Client: The target is a response regulator from Alphaproteobacteria, possibly just one domain of it.

Target sequence: MPDEPPLVLVVEDDPFIALDEEALLRAHGWRVLGPAHTVADALALLDQQTPDLALLDVEVGTELVTPVAAALHDQGVPFVLCSSRPPSKVAPLAGAPLVGKPFRRRLLLQELERACPRARSR

Starting minibinder: MDLEALALRLMEEIKRELGPELDEDEDEDVAEYYAQKRFAKRLEENGINPYENPRLFYRLFRKVFGQ

Predicted starting complex, target first:
């Protein structure tokens, strides 16, 4: 049995959407790292703590989330993308599950559960 | 200026604007998503930076719209 609930890094530049995502995850019984509103802040959090998985907006302000995705990949941490734009322009992030914006809460949780390493061992 | 009173008024206006759209088959999650975007924009238009106290304004949003 897991010792703690999953820890999810949330990277989202819109503070209200980030809080909505945080509230959804906490109501589901999961822990949240962040939310981080910039790529730089997300990378700083990863330097201090390794999450179990991540929920990433593809565009964070004027930046792509690619450096965060690369860092997560190097740590073996799975992630789910959330984007209002078609994924065809996010080749470095290809293969990651994508949930479109505006997102449905049920579908977002389903993709996060599917990606979560701890859920696989249940 | 009572920021909570202003925020609540803006939220009630947004909720009334979205009411006819909620009478259709539109997903409630989608409607709440767009309401959050409108609320943030309206706060900025009134000279309020929602990023300075986002938890307060999110709580006010949920109080009005999330019911």
């Amino acid at each position: 049995m897991p010792d703690e609930p999953p820890l999810v890094l949330v990277v989202e530049d819109d503070p209200f959407i980030a809080l909505d995502e945080e509230a959804l995850l906490r109501a589901h019984g999961w822990r949240v790292l962040g939310p981080a509103h910039t790529v730089a802040d997300a990378l700083a959090l990863l330097d201090q703590q390794t999450p179990d998985l991540a929920l990433l907006d593809v565009e964070v302000g004027t930046e792509l989330v690619t450096p965060v995705a690369a860092a997560l990949h190097d740590q073996g941490v799975p992630f789910v993308l959330c984007s209002s734009r078609p994924p065809s322009k996010v080749a470095p992030l290809a293969g990651a599950p994508l949930v479109g914006k505006p997102f449905r809460r049920r579908l977002l949780l389903q993709e996060l559960e599917r990606a979560c390493p701890r859920a696989r061992s249940r | 200026m009572d920021l909570e009173a202003l925020a609540l008024r803006l939220m009630e206006e947004i909720k009334r604007e979205l009411g006819p759209e909620l009478d259709e088959d539109e997903d409630e999650d989608v409607a709440e998503y767009y309401a959050q975007k409108r609320f943030a924009k309206r706060l900025e238009e009134n000279g309020i930076n929602p990023y300075e106290n986002p938890r307060l304004f999110y709580r006010l949003f949920r109080k009005v719209f999330g019911q």

Consultant: Every structure and outcome here is computed, and none comes from measurement.

Client: What happens if the binder's aspartate 29 goes to asparagine and tyrosine 58 to isoleucine?

Consultant: The variant is predicted to bind far worse. In the parent sequence, Asp29 forms a salt bridge and a backbone hydrogen bond with the target's Arg105, while Tyr58 hydrogen-bonds to the target's Asp20. Asparagine lacks the charge and isoleucine the hydroxyl, but the variant has no reliable pose, and either loss could be responsible.

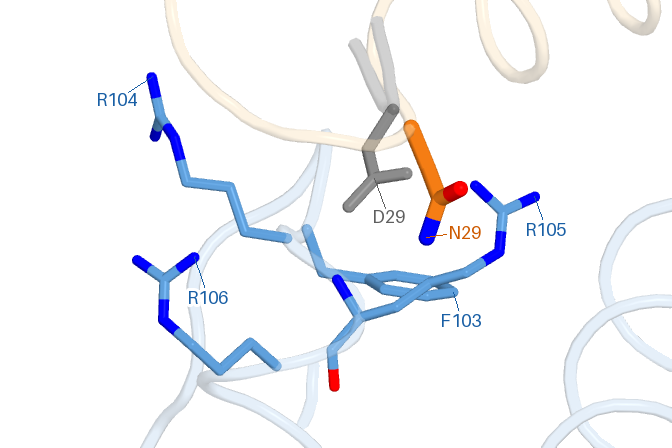
Aspartate 29 to asparagine, overlaid on the parent's pose near the target's Arg104 and Arg105, with the old side chain gray, the new one orange and target residues blue. Throughout, dashed lines are the polar contacts of just the one model drawn; the text counts only contacts that most of the models share.

Client: And glutamate 32 to lysine with tyrosine 51 to phenylalanine?

Consultant: This pair underperforms in silico, and its placement is uncertain. Glu32 pairs with the target's Arg105, which lysine might repel. Tyr51, in a binder loop, rests on the target's Pro15 and loses its hydroxyl. The two effects can't be separated.

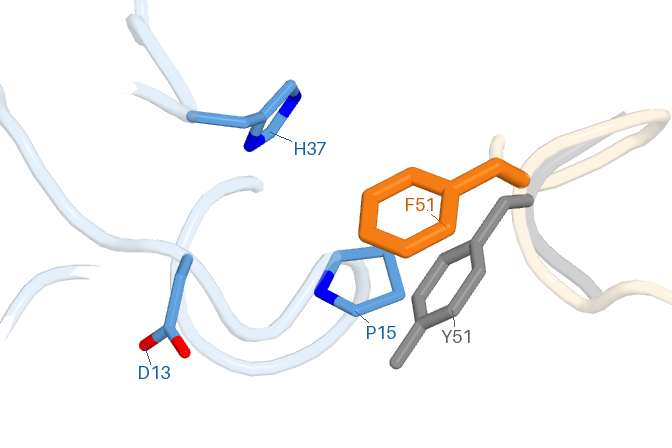
Tyrosine 51 to phenylalanine, near the target's Asp13, Pro15 and His37.

Client: What about glutamine 36 to leucine?

Consultant: It is a better predicted binder and becomes the parent sequence. On the binder's second helix, glutamine touches only the target's Asp20, whereas leucine also reaches Phe16 and Ile17. A nonpolar side chain probably suits that hydrophobic patch.

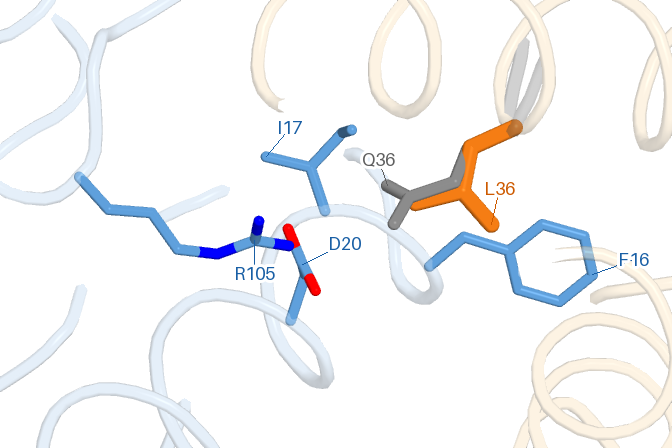
Glutamine 36 to leucine, beside the target's Phe16, Ile17 and Asp20.

Client: Tyrosine 34 to histidine?

Consultant: Predicted binding is about the same, so Tyr34 stays. Either ring lies against the target's Pro102, suggesting that this contact doesn't specifically need tyrosine.

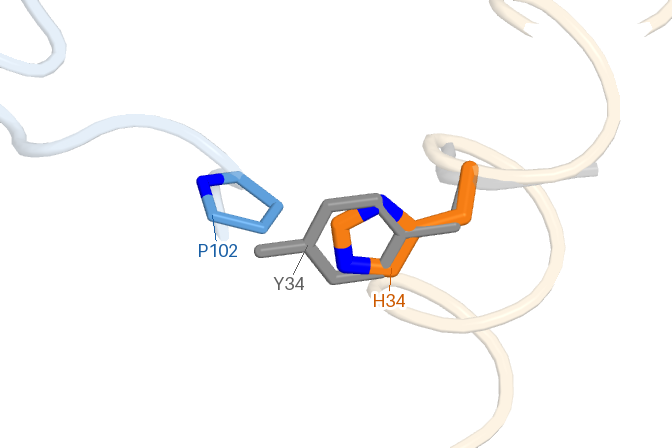
Tyrosine 34 to histidine, next to the target's Pro102.

Client: How does tyrosine 58 to valine fare?

Consultant: It is predicted to impair binding severely. From the binder's third helix, valine touches the target's Phe16 and Leu19 but loses tyrosine's packing and hydrogen bond with Asp20. The binder's Arg62 picks up a salt bridge to that aspartate, apparently without replacing what the long, hydroxyl-tipped ring provides.

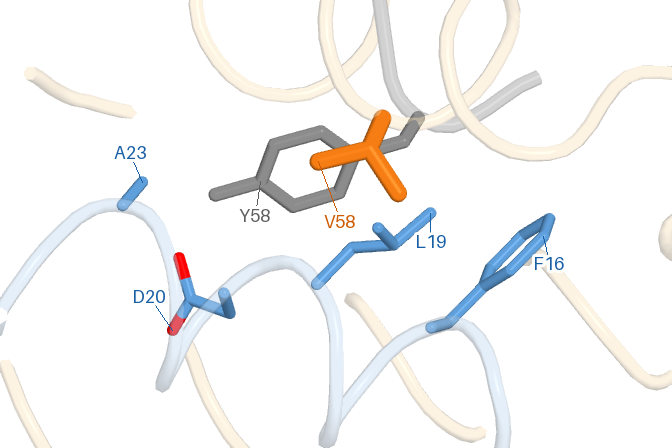
Tyrosine 58 to valine, facing the target's Phe16, Leu19 and Asp20.

Client: Aspartate 27 to leucine, together with tyrosine 33 to valine?

Consultant: That makes a much poorer predicted binder, with no dependable pose. Asp27 forms a salt bridge with the target's Arg104, and Tyr33 spans the target's Ile17, Lys101 and Pro102. Losing the charge, the broad ring or both could explain it.

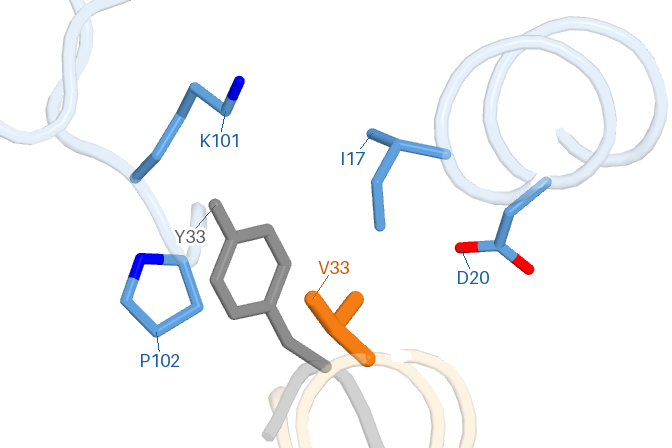
Tyrosine 33 to valine, near the target's Ile17, Lys101 and Pro102.

Client: Suppose aspartate 29 goes to asparagine and tyrosine 58 to phenylalanine.

Consultant: The variant is predicted to bind worse. Asn29 gives up the target's Arg104 and Arg105 for a hydrogen bond to the Phe103 backbone. Phe58 still covers the target's Leu19 and Asp20 but cannot hydrogen-bond. The drop is milder than with the earlier asparagine and isoleucine pair, hinting that the ring helps, though the parent sequence differs too.

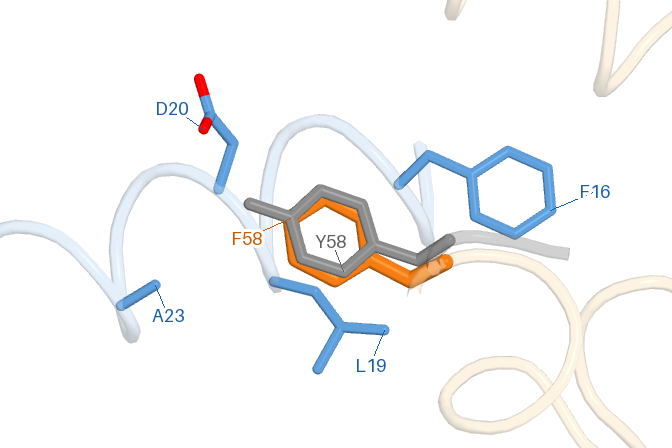
Tyrosine 58 to phenylalanine, beside the target's Leu19 and Asp20.

Client: Leucine 36 to tyrosine plus lysine 37 to arginine?

Consultant: Together they are predicted to impair binding. Tyr36 retains leucine's contacts and adds a hydrogen bond to the target's Asp20. Arg37 still touches the target's Ile17 but loses lysine's salt bridge to Asp14. That bridge may matter more than the new bond, although neither mutation is isolated.

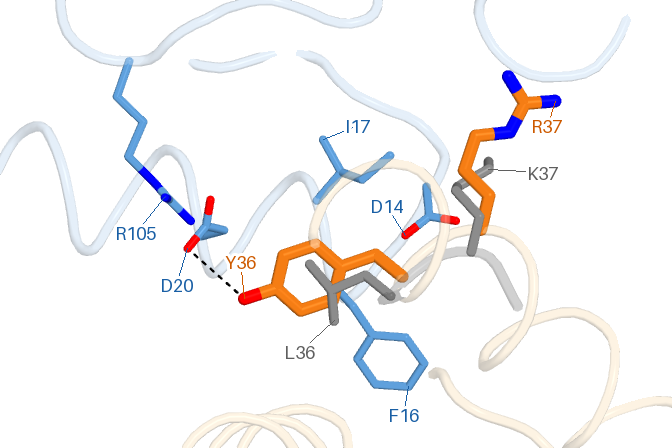
Leucine 36 to tyrosine and lysine 37 to arginine, near the target's Asp14, Ile17 and Asp20.

Client: What about aspartate 29 to glutamate with tyrosine 58 to leucine?

Consultant: It underperforms badly in silico, without a trustworthy pose. Glutamate keeps the charge, but its extra length may misplace it against the target's Arg105. Leucine cannot make tyrosine's hydrogen bond to the target's Asp20. Either could contribute.

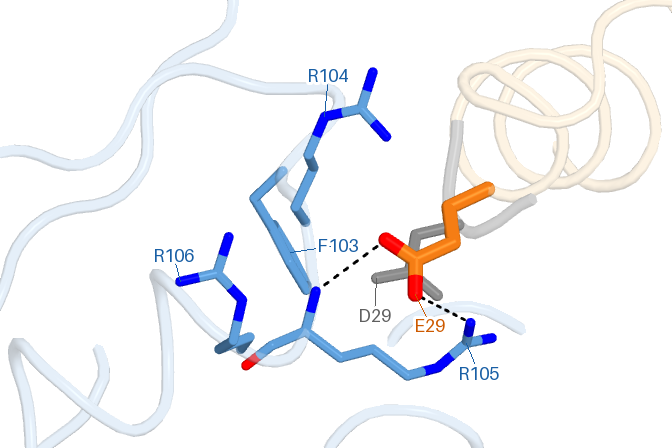
Aspartate 29 to glutamate, near the target's Arg104 and Arg105.

Client: Proline 54 to alanine?

Consultant: This is predicted to improve binding greatly, and it is carried forward. Proline, in the binder's third helix, sits against the target's Pro15 and Phe16, which alanine only grazes. Yet the binder's Pro50, Tyr51 and Tyr58 gain contacts with the target's Pro15, His37 and Ala23, respectively. Perhaps the small, helix-friendly residue lets its neighbors settle closer.

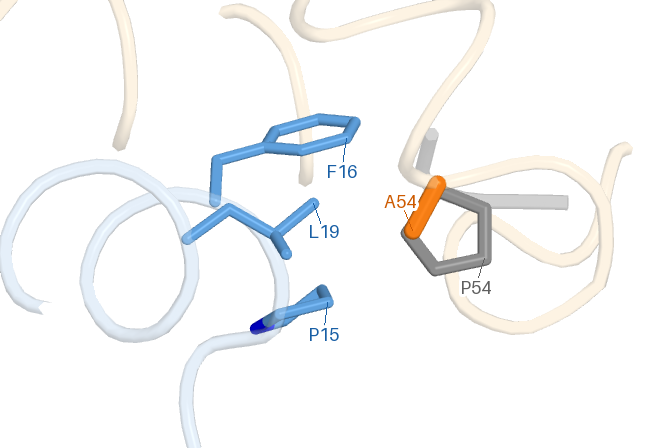
Proline 54 to alanine, by the target's Pro15, Phe16 and Leu19.

Client: Glutamate 32 to isoleucine?

Consultant: Predicted binding hardly changes, and the parent sequence stands. The salt bridge to the target's Arg105 disappears and isoleucine makes no lasting contact, so that bridge looks dispensable.

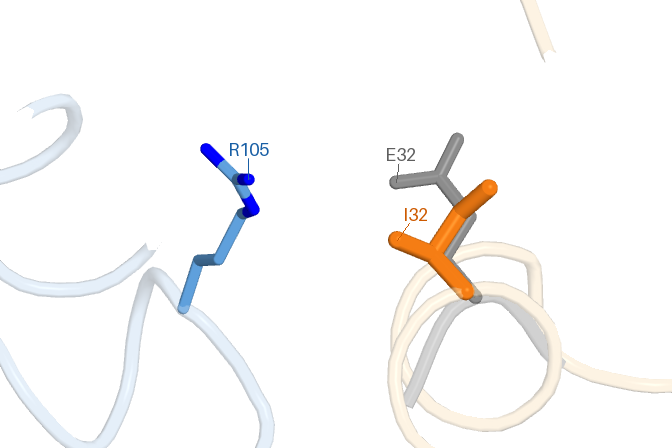
Glutamate 32 to isoleucine, near the target's Arg105.

Client: Phenylalanine 57 to valine?

Consultant: The variant is a far poorer predicted binder. Both residues touch the target's Phe16, so the contacts alone don't explain it. The larger ring may cover Phe16 more fully or support the binder's own core.

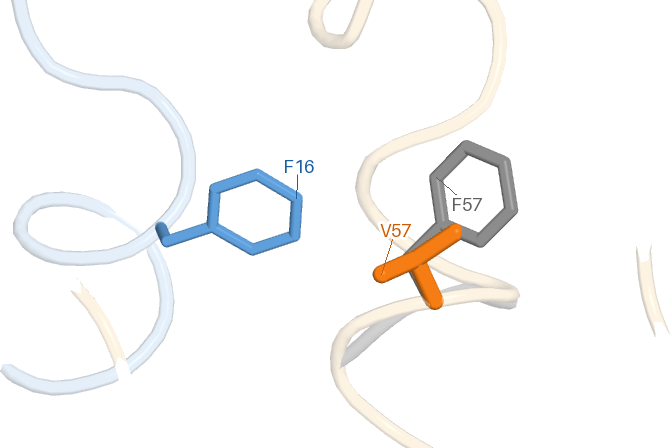
Phenylalanine 57 to valine, opposite the target's Phe16.

Client: And tyrosine 34 to glutamate with alanine 40 to threonine?

Consultant: This variant outperforms the parent sequence in silico and replaces it. Glu34 only brushes the target's Pro102. Thr40 keeps alanine's contact with the target's Phe16 and adds packing and a hydrogen bond with Asp14. Threonine's methyl and hydroxyl plausibly suit that mixed surface, but the gain belongs to the pair.

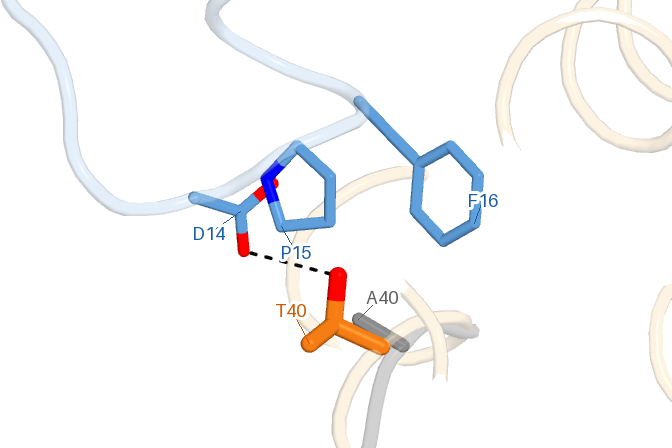
Alanine 40 to threonine, beside the target's Asp14 and Phe16.

Client: Glycine 66 to asparagine?

Consultant: It is predicted to bind about equally well and isn't kept. Neither residue, near the binder's C-terminus, makes sustained contact with the target.

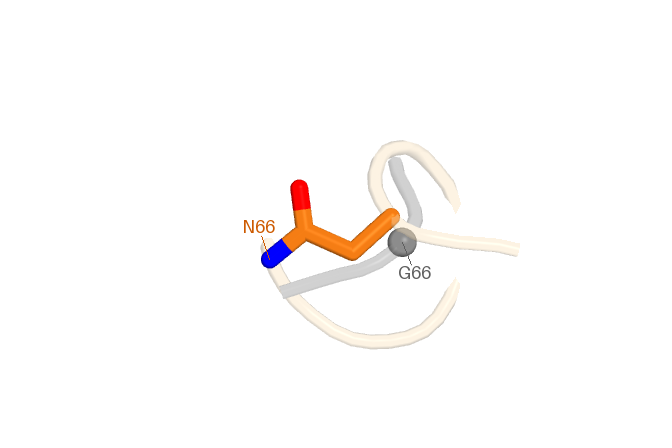
Glycine 66 to asparagine, with no target residue close enough to show.

Client: What does tyrosine 58 to leucine do alone?

Consultant: It is predicted to bind much worse. Leucine holds the target's Leu19 but loses Ala23 and Asp20, hydrogen bond included. The binder's Glu32 also ends up near the like-charged Asp20. As with valine, an aliphatic side chain seems unable to stand in for tyrosine.

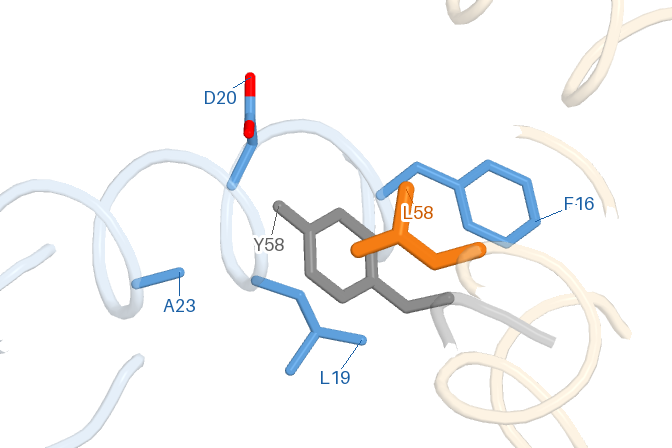
Tyrosine 58 to leucine, facing the target's Leu19, Asp20 and Ala23.

Client: Threonine 40 to leucine and alanine 54 to methionine?

Consultant: The combination underperforms sharply in silico, and no convincing pose emerges. Leucine cannot keep threonine's hydrogen bond to the target's Asp14. Both mutations also add bulk near the target's Phe16, so crowding at either position is possible.

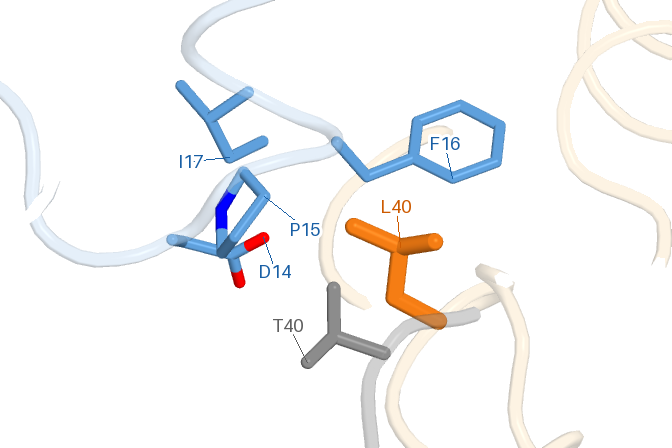
Threonine 40 to leucine, near the target's Asp14 and Phe16.

Client: Aspartate 2 to serine with glutamate 32 to isoleucine?

Consultant: This is a better predicted binder, and both mutations are kept. Position 2 has no stable target contact either way. Ile32 trades the salt bridge with the target's Arg105 for a faint touch, while the binder's Gln67 gains a hydrogen bond to that arginine. Isoleucine alone made little difference in an earlier parent sequence, and the contacts don't establish why the pair helps.

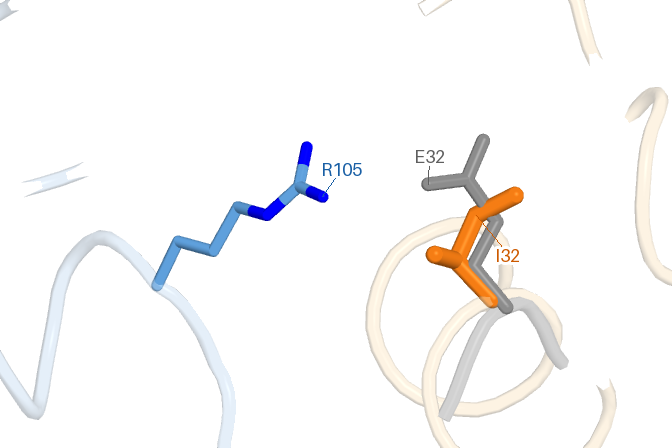
Glutamate 32 to isoleucine, shown with the target's Arg105.

Client: Which design comes out best overall?

Consultant: That latest variant, which has a confidently modelled interface and is predicted to bind far better than the start. It carries Ser2, Ile32, Glu34, Leu36, Thr40 and Ala54.

Final sequence: MSLEALALRLMEEIKRELGPELDEDEDEDVAIYEALKRFTKRLEENGINPYENARLFYRLFRKVFGQ

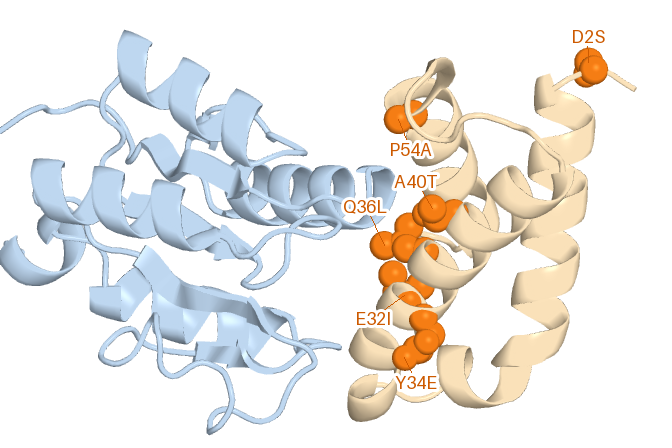
The final complex, with the target pale blue, the binder pale orange and side chains that differ from the start as orange spheres.

Client: So what does this target want from a binder?

Consultant: The predictions favor hydrophobic cover for the target's Phe16, supplied by the binder's Leu36, Phe39, Leu43, Pro50 and Phe57, with a small residue at 54. They also favor tyrosine at 58, lying across the target's Leu19 and Ala23 and hydrogen-bonding to Asp20.

Support for the other contacts is less direct, since it comes from paired mutations. The binder's Lys37 and Thr40 offer a positive charge and a hydroxyl to the target's Asp14. Its acidic Asp27 and Asp29 meet the target's Arg104 and Arg105, and its Tyr33 ring spans the target's Ile17 and the loop around Pro102. Binder positions 32, 34 and 66 look more tolerant, though lysine at 32 is suspect.

The predictions argue against small or aliphatic replacements for the rings at 57 and 58, against proline at 54 and, more tentatively, against added bulk at 40 and 54.